Substitutions in a helical minibinder against a bacterial EndoU domain

The target was an EndoU nuclease domain-containing protein from Pseudomonadota: MDRFVNALPLGLLAACCSLPALAQIDCSAGAAGVNPVPVQIGAGLANSRMNPQISQRHIFCGEVNAAGVATGFHSRPNSHDPLLGAAPGAPFAARITAGVQYIVQPGINHPGPYRYLGRGIQVANAAGVMVPKAAPSTFFPDSCSQVQVIASIRYAYTHPFKDVGPFVPPPPPGGPARPPYANFFAGPSAPLIGAVGYCTGEGGNPFTVGGYIKQVAGLWTLSTVYPIASF

The starting binder was an 82-residue minibinder: SSEELERALRRYEELIRMFDRLEERAKRTGSKEEQRMLDKLLDALQYVSDHIDDEDFDFDFFFRFFFELEDAVRNLGIDFDF

Structure prediction before any mutation:
């Protein structure tokens, strides 16, 4: 066996090293990869309820809020928990410690890592100390890249289901208790089965994405977004 | 108020216990009604965790929402509350 077997990995390692850097999210303070991005891309498009920004840090890193509650963390591309840095071996920004459980629902149409619960979630606070998240999170499939997740959030927000979203009139008074409807949205993760560039579930099926909008420091922001189990 | 926040955090912990109890039961029964309720509890938990520290968190709405969920879970025949 010659050195080409050992030397062949150098070319592959260079490509693999590039790919792992894209696959594991850097959540360190100031990391540009989790900066907010607008729902609609285009020159001169202003922030508004129709064109809010997406809180990538909430989705891919999680956050510890002022009440000390660990929140967020709804996607970990390639099953890699995010780091507080770009280098291998950096401390975790968030992690799943109790394993992954598939949601029993939705039924037979969702084999594989789709709409699953991450349990035993820990989220690093500003000091880098892990805070347990008491509640489980629903996760976008781990097979979805950060780009695919963002594309699906953009699609869901701009193509809301008829009964929800920024253009839907509020429901009549006396209905079930729910957060203000003007701040809730839900839509499909993709335009059609097998749509390339989107996050899809089993068999390439779109799933429901939803969440909430609020102002954060004067900017309309999708403050949280996740696969919705009920709608 | 800090009293309302403390009460809300206790109710949040109760939601987690309701979810865990119902999840265990739903795995055994396969009931679609129980799965729909799990979905509602899960969405409630994710809403509360993300918003409970908002300056404008609507405690009155949350307490009504909690009561409706608790009542619905009891109507499925699940005895809860420790």
């Amino acid at each position: 066996m010659d050195r080409f077997v050992n030397a062949l990995p150098l070319g592959l390692l260079a490509a693999c090293c590039s790919l792992p850097a894209l696959a594991q999210i850097d959540c360190s303070a100031g990391a540009a990869g989790v900066n907010p991005v607008p729902v609609q891309i285009g020159a001169g498009l202003a922030n508004s309820r129709m064109n809010p920004q997406i809180s990538q840090r909430h989705i891919f890193c999680g956050e510890v809020n002022a009440a000390g509650v660990a929140t967020g963390f709804h996607s970990r591309p390639n099953s890699h928990d995010p780091l507080l840095g770009a280098a291998p071996g950096a401390p975790f920004a968030a992690r799943i410690t109790a394993g992954v459980q598939y949601i029993v629902q939705p039924g037979i149409n969702h084999p594989g890592p789709y709409r699953y619960l991450g349990r035993g979630i820990q989220v690093a606070n500003a000091a880098g100390v892990m805070v347990p998240k008491a509640a489980p999170s629903t996760f976008f499939p781990d097979s979805c890249s950060q780009v695919q997740v963002i594309a699906s959030i953009r699609y869901a927000y701009t193509h809301p289901f008829k009964d929800v979203g920024p253009f839907v009139p509020p429901p009549p008074p006396g209905g079930p208790a729910r957060p203000p409807y003007a701040n809730f949205f839900a839509g499909p993760s993709a335009p059609l089965i097998g749509a390339v560039g989107y996050c899809t579930g089993e068999g390439g099926n779109p799933f429901t994405v939803g969440g909430y909008i609020k102002q954060v420091a004067g900017l309309w922001t999708l403050s949280t977004v996740y696969p919705i189990a009920s709608f | 108020s800090s009293e309302e926040l403390e009460r809300a955090l206790r109710r949040y912990e109760e939601l987690i216990r309701m979810f865990d109890r119902l999840e265990e039961r739903a795995k055994r029964t396969g009931s679609k009604e129980e799965q729909r309720m799990l979905d509602k509890l899960l969405d409630a938990l994710q809403y509360v965790s993300d918003h409970i520290d908002d300056e404008d968190f609507d405690f009155d709405f949350f307490f009504r929402f909690f009561f409706e969920l608790e009542d619905a879970v009891r109507n499925l025949g699940i005895d809860f509350d420790f």

The site combined strands and loops of the target. The binder's first helix lay against target L117, R119 and A134 to P136. Its second helix ran past target T138, Y212, T224, Y226 and S230, the following loop reached target N65 and K214, and its third helix met target A177 to P179.

All structures and effects on binding described here were computed, not measured in an experiment. Each trial was compared with the template, meaning the best design up to that point, which was initially the starting binder. Substitutions always refer to the binder.

Trial 1 combined F19R and Q35L. F19, in the first helix, had rested on target L117 and P136, while Q35, in the second, had no stable partner. The variant's predicted hold on the target was looser. It could not be placed reliably, possibly because a charged arginine suited that nonpolar patch poorly, though the substitutions were not separated.

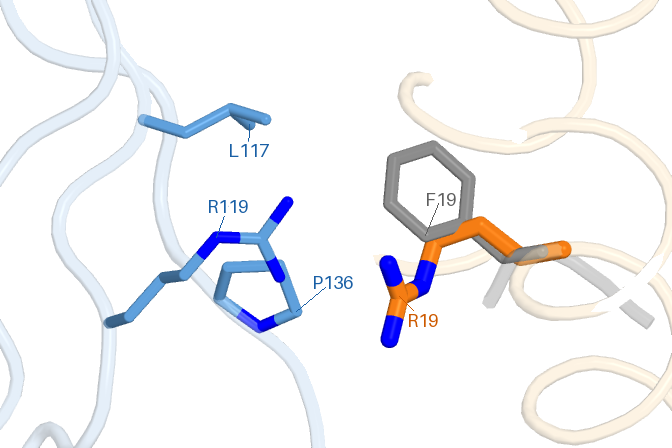
F19R beside target L117, R119 and P136, with the old side chain gray, the new one orange and target residues blue. In every panel, a dashed line is a polar contact in that particular model; a bond that most other predictions lack is treated as absent in the text.

Trial 2 made Q35F alone, replacing the same unengaged glutamine. Given this substitution, the binder was expected to bind about as well as before, and the template stayed. The new ring touched target I103, a contact that apparently added little.

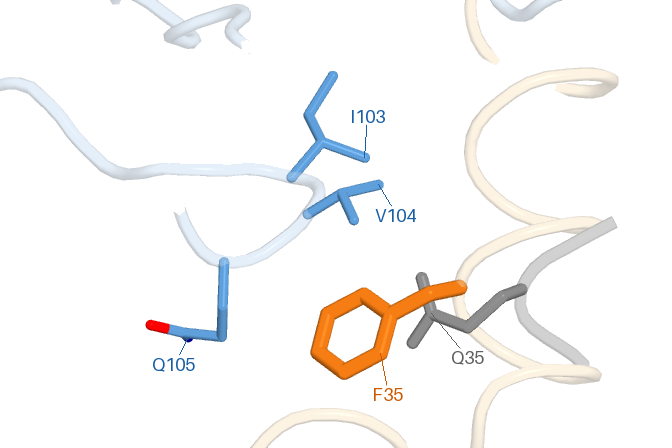
Q35F with target I103, V104 and Q105.

Trial 3 made D43T in the second helix, where the aspartate had hydrogen-bonded to the backbone of target S230. Predicted affinity came out behind the template's. No dependable arrangement emerged to explain this, although threonine branches close to the backbone and may have fitted awkwardly.

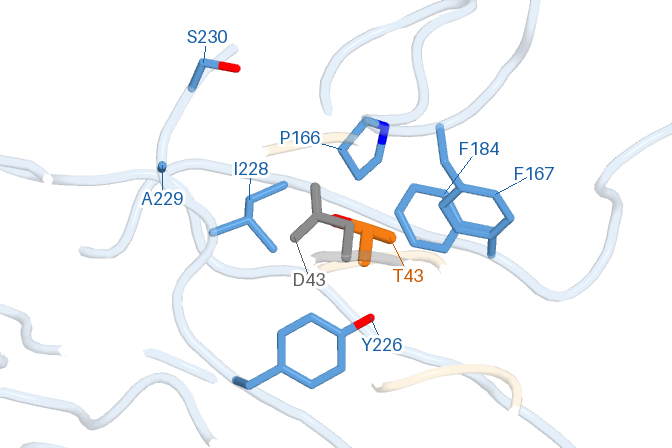
D43T with target F167, F184, Y226 and S230.

Trial 4 paired Y12R with D39S. Y12, in the first helix, had grazed target V69, A134 and A135, and D39, in the second, had lain against target A229 and S230. Introducing the pair lowered predicted affinity. The binder's position was uncertain, leaving the responsible substitution unidentified.

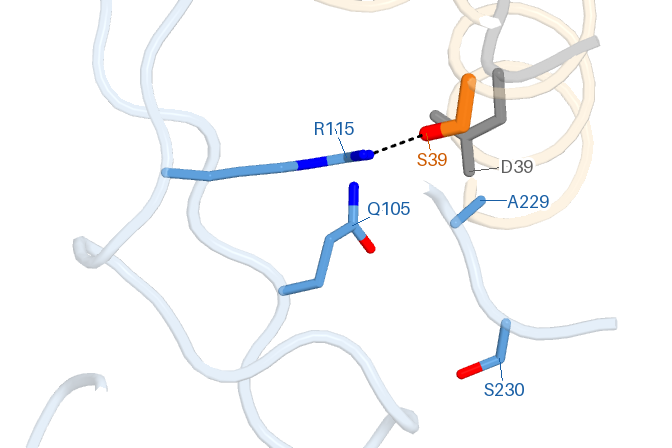
D39S with target A229 and S230.

Trial 5 paired Q46K with R64Q. Q46, midway along the second helix, had hydrogen-bonded to target T138 and touched Y226, while R64, in the third, had only brushed target A177. The modelled hold was much looser, and no placement was convincing. Lysine cannot accept hydrogen bonds as glutamine does and may have put charge in an enclosed spot, but R64Q could also have contributed.

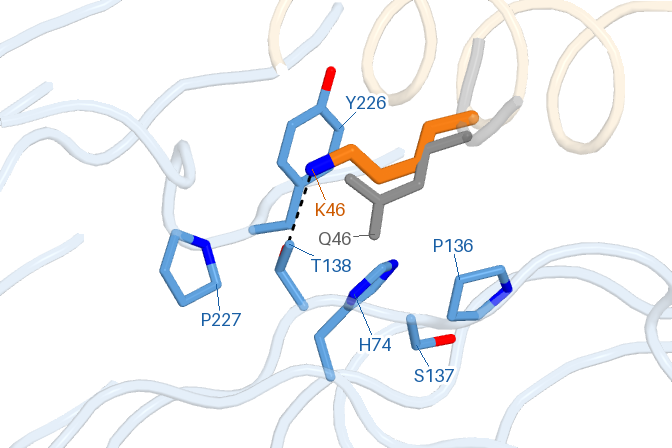
Q46K with target H74, T138 and Y226.

Trial 6 combined D50Q, I52V, D53E and F61E. D50 had hydrogen-bonded to target H58 and T224. In the binder's loop, I52 had skimmed target N65 and V69, and D53 had bonded to target N65 and A66. F61 had covered target A177 to P179. With these substitutions, the binder was expected to bind worse. Its placement was unresolved; longer polar side chains may have overshot their partners, or the ring may have been missed.

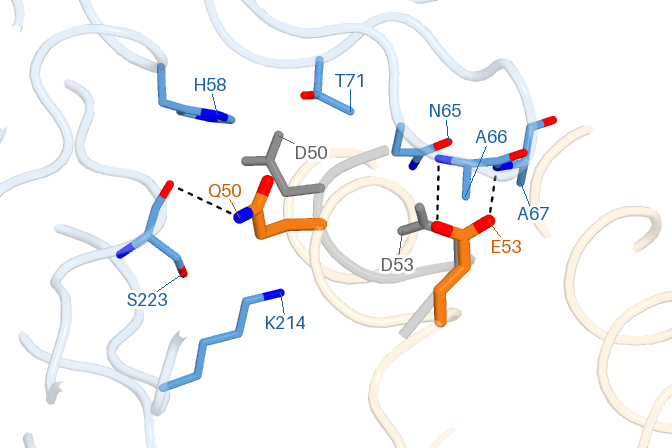
D50Q and D53E with target H58, N65, A66 and K214.

Trial 7 made L45Q, replacing a second-helix leucine that sat against target A135. Computed affinity fell behind the template's. There was no trustworthy complex to inspect, but a polar amide plausibly suited that nonpolar contact less well.

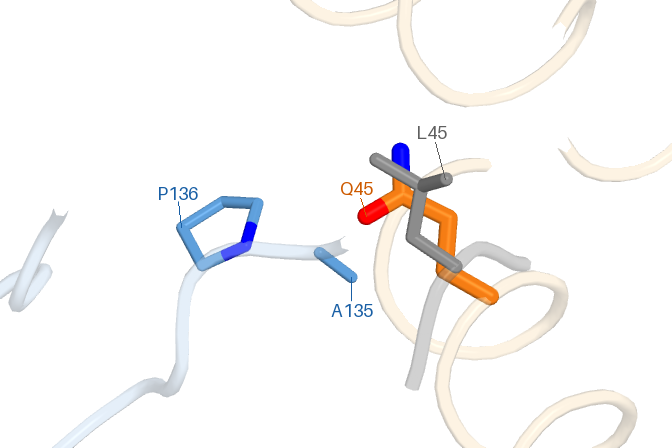
L45Q with target A135 and P136.

Trial 8 combined E23F, Q35F, D43A and D53A. E23, in the first helix, had formed a salt bridge with target R119, and Q35 had been free. D43 had bonded to target S230, and D53 to target N65 and A66. Introducing the set greatly raised predicted affinity, and this variant became the template.

The binder shifted on the target. F23 lay against target Q101 and L117, F35 had no lasting contact, A43 hydrogen-bonded through its backbone to target Y212, and A53 touched target N65 and A66. Binder D50 gained bonds to target K214 and S223, while binder Q46 lost its bond to the target T138 backbone. Extra nonpolar contact at 23 and less bulk and charge at 43 may have allowed closer seating, but neither was tested alone.

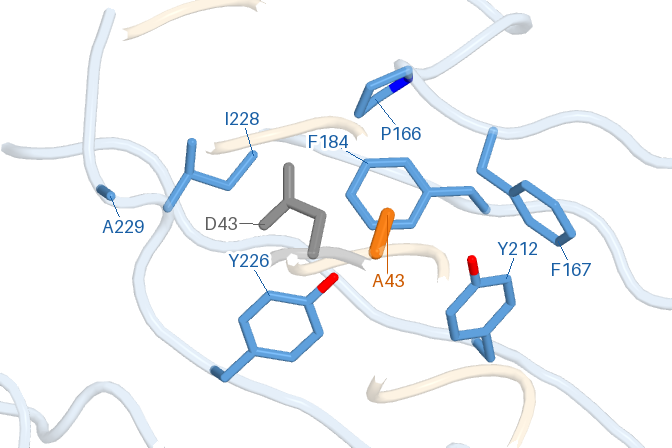
D43A with target F167, F184, Y212 and Y226.

Trial 9 made A53D, restoring aspartate where alanine touched target N65 and A66. The predicted hold was neither firmer nor looser, so alanine stayed. D53 regained its bond to the target A66 backbone and reached A67, perhaps only repaying the cost of shedding water. D53A therefore seemed unlikely to explain the preceding gain.

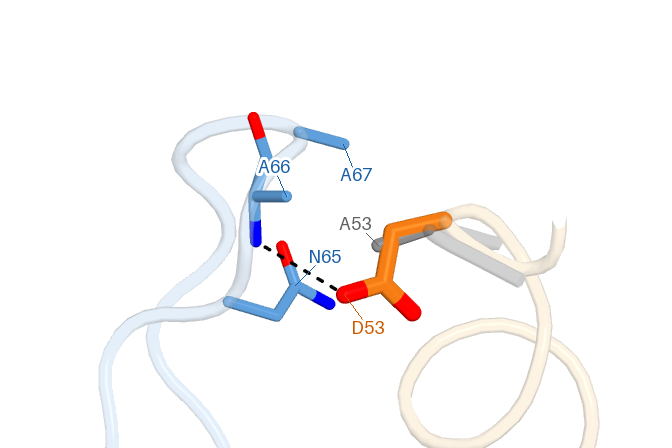
A53D with target N65, A66 and A67.

Trial 10 combined F19L, A43L, D54K and F61H. F19 had contacted target L117 and P136, A43 had bonded to target Y212, D54 had formed a salt bridge with target K214, and F61 had touched target P169. The binder was expected to bind far worse, and it found no well-defined position. Repulsion between binder K54 and target K214, or crowding at 43, were plausible but unseparated causes.

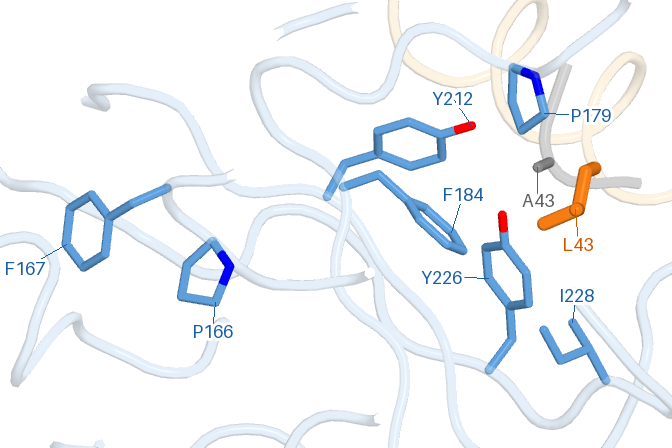
A43L with target F167, F184, Y212 and Y226.

Trial 11 made K40Q and L42V in the second helix. K40 had leaned on target P166, and L42 on target T138 and Y226. Predicted affinity came out far behind. Q40 merely grazed target F167, V42 made only faint contact with target L117 and T138, and binder D50 traded its bond to target S223 for one to H58. Both side chains were shorter and probably left the interface less well filled.

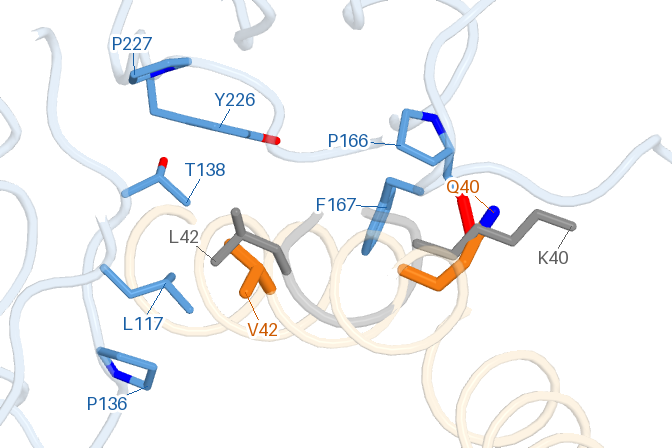
L42V and K40Q with target T138, P166, F167 and Y226.

Trial 12 made F35D, where the phenylalanine had no consistent partner. Introducing it kept predicted affinity about level, and the template was retained. D35 touched target S230. Together with trial 2, this suggested a tolerant position at the rim.

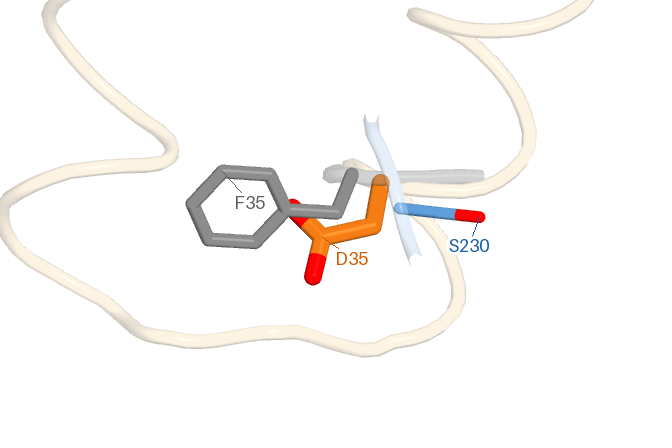
F35D with target S230.

Trial 13 paired Y12F with Y47Q. Y12 had rested on target V69, and Y47, in the second helix, on target Y212. The modelled hold was looser. F12 met target A135, Q47 touched target F184 and Y212, and the bonds from binder A43 to target Y212 and binder D50 to target S223 disappeared. Losing the ring at 47 may have unsettled the helix, although Y12F could have shared the cost.

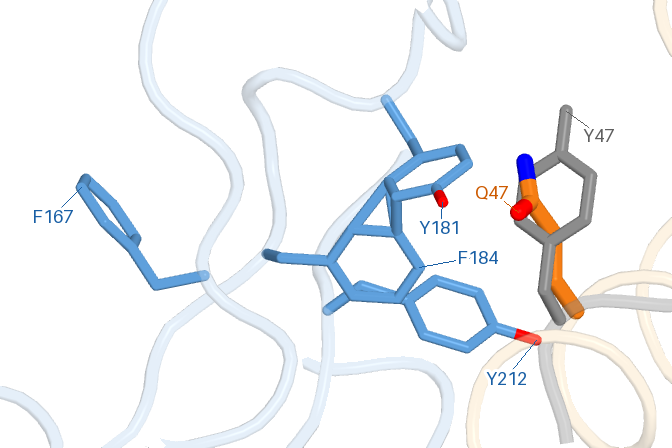
Y47Q with target F184 and Y212.

Trial 14 combined D20V, A26L, F35N and R36V. Only D20, in the first helix, had a steady partner, through a salt bridge to target R119. With this set, the binder was expected to bind far worse, and its location was doubtful. Losing the salt bridge was a likely contributor, though the other substitutions might have disturbed the binder's own fold.

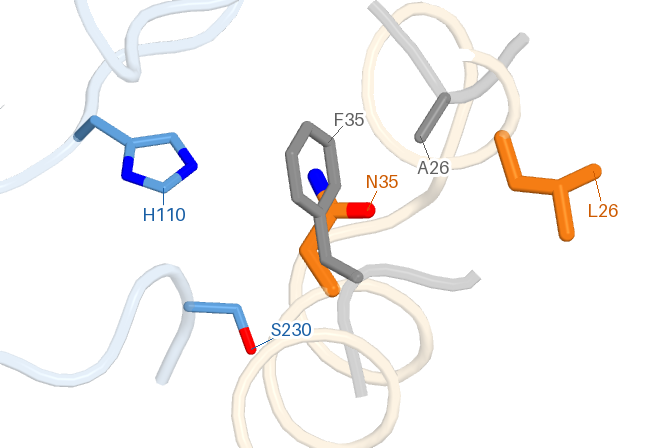
F35N and A26L, laid onto the earlier design's pose, with target H110 and S230.

Trial 15 combined I16M, F23Y, A43W and R64E. I16, in the first helix, had touched target A134 and A135, and F23 target Q101 and L117. A43 had bonded to target Y212, while R64 was unengaged. Computed affinity fell far behind.

M16 also reached target P136, Y23 bonded to the target Y102 backbone, and E64 remained free. W43 pressed against target G165, P166, F184 and Y226, while binder D50 lost its bond to target S223. The added contacts did not explain the loss, but tryptophan may have wedged the helix outward, consistent with a preference for little bulk at 43.

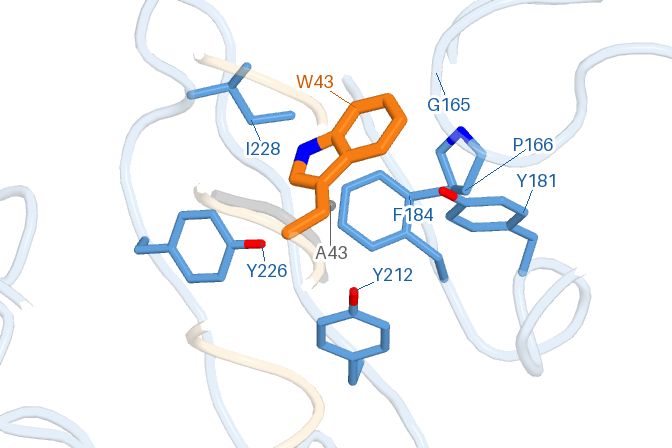
A43W with target G165, P166, F184 and Y226.

Trial 16 made K27L in the first helix, where lysine had brushed target Q101. Introducing it raised predicted affinity, and the variant became the template. L27 lightly touched target Y102, I103, V104 and P106. Leucine may have suited this largely nonpolar stretch better than a charge did, though such faint contacts were only a partial explanation.

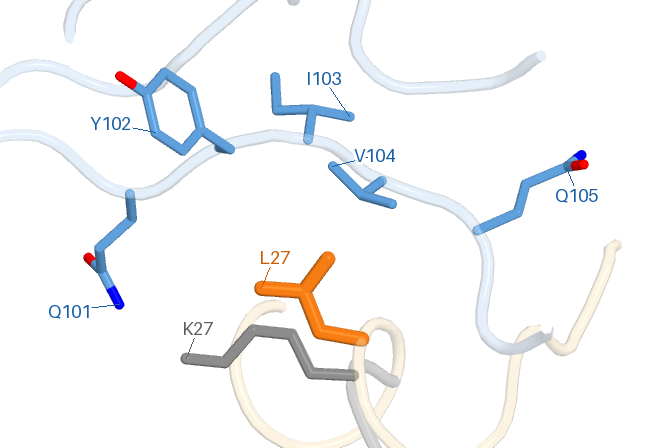
K27L with target Q101, Y102, I103 and V104.

Trial 17 paired L45I with Q46Y. L45 had by now only skimmed target A135 and P136, and Q46 had lain against target Y212, T224 and Y226. The predicted hold was firmer, and both substitutions entered the template. I45 stayed in light contact with target A135. Y46 fitted against target H74 and Y226 and hydrogen-bonded to the backbone of P136 and T138. A ring that filled space and offered a hydroxyl seemed the likelier source of the gain, although it was not isolated.

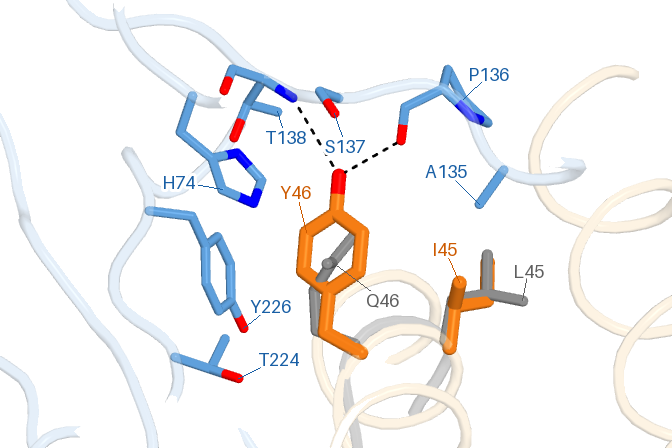
Q46Y and L45I with target H74, A135, P136, T138 and Y226.

Trial 18 paired I16A with Y47E. I16 had contacted target A134 and A135, and Y47 target P180 and Y212. Given both, the binder was expected to bind worse. A16 kept only target A135. E47 formed a salt bridge with target R178 and touched Y181 and Y212, while binder D50 lost close contact with target S223 and T224. The new charge pair apparently did not compensate for the nonpolar surface removed at the two positions.

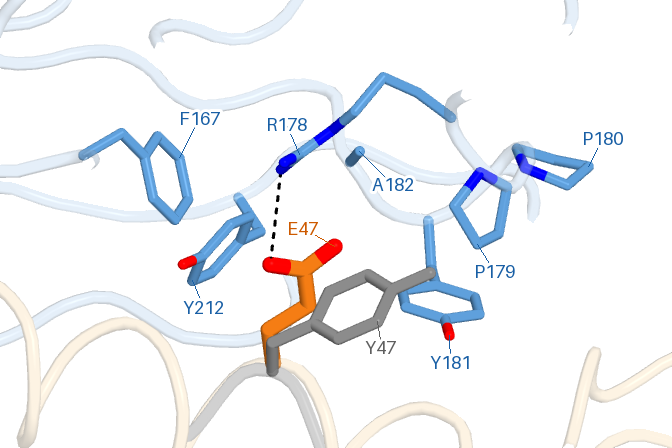
Y47E with target R178, P180, Y181 and Y212.

The best design overall came from trial 17 and carried E23F, K27L, Q35F, D43A, L45I, Q46Y and D53A: SSEELERALRRYEELIRMFDRLFERALRTGSKEEFRMLDKLLAAIYYVSDHIADEDFDFDFFFRFFFELEDAVRNLGIDFDF

Its interface was modelled with confidence, and it was predicted to bind far better than the starting binder.

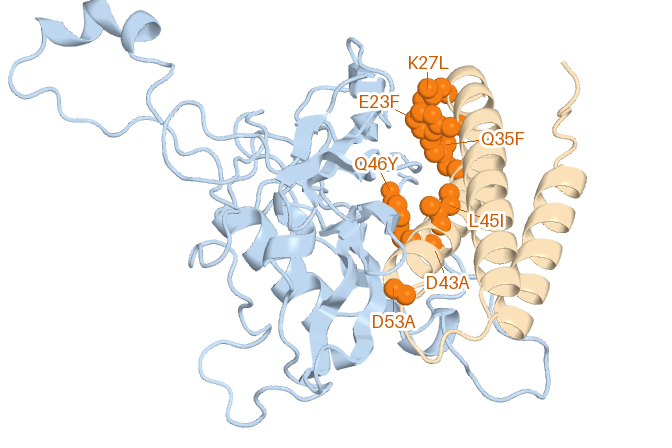
The final complex, with the target pale blue, the binder pale orange and side chains that differ from the start as orange spheres.

The predictions favored a mostly nonpolar first-helix face, with I16 against target A134 and A135, F19 and F23 around target L117, and leucine at 27. Along the second helix they favored long side chains at 40 and 42, a small alanine at 43, an aliphatic residue at 45, and tyrosines at 46 and 47 beside target Y226 and Y212. Acidic residues supplied the polar anchors: binder D20 met target R119, D39 met target S230, D50 met target K214, S223 and T224, and D54 met target K214. Binder positions 35 and 53 were tolerant.

The predictions argued against threonine or bulky residues at binder position 43, glutamine at 45, lysine at 46, shortening 40 and 42, and removing the acidic anchors or the rings at 19 and 47. Of the changes to avoid, only D43T and L45Q were tested alone, so the rest remained inferences from combined substitutions.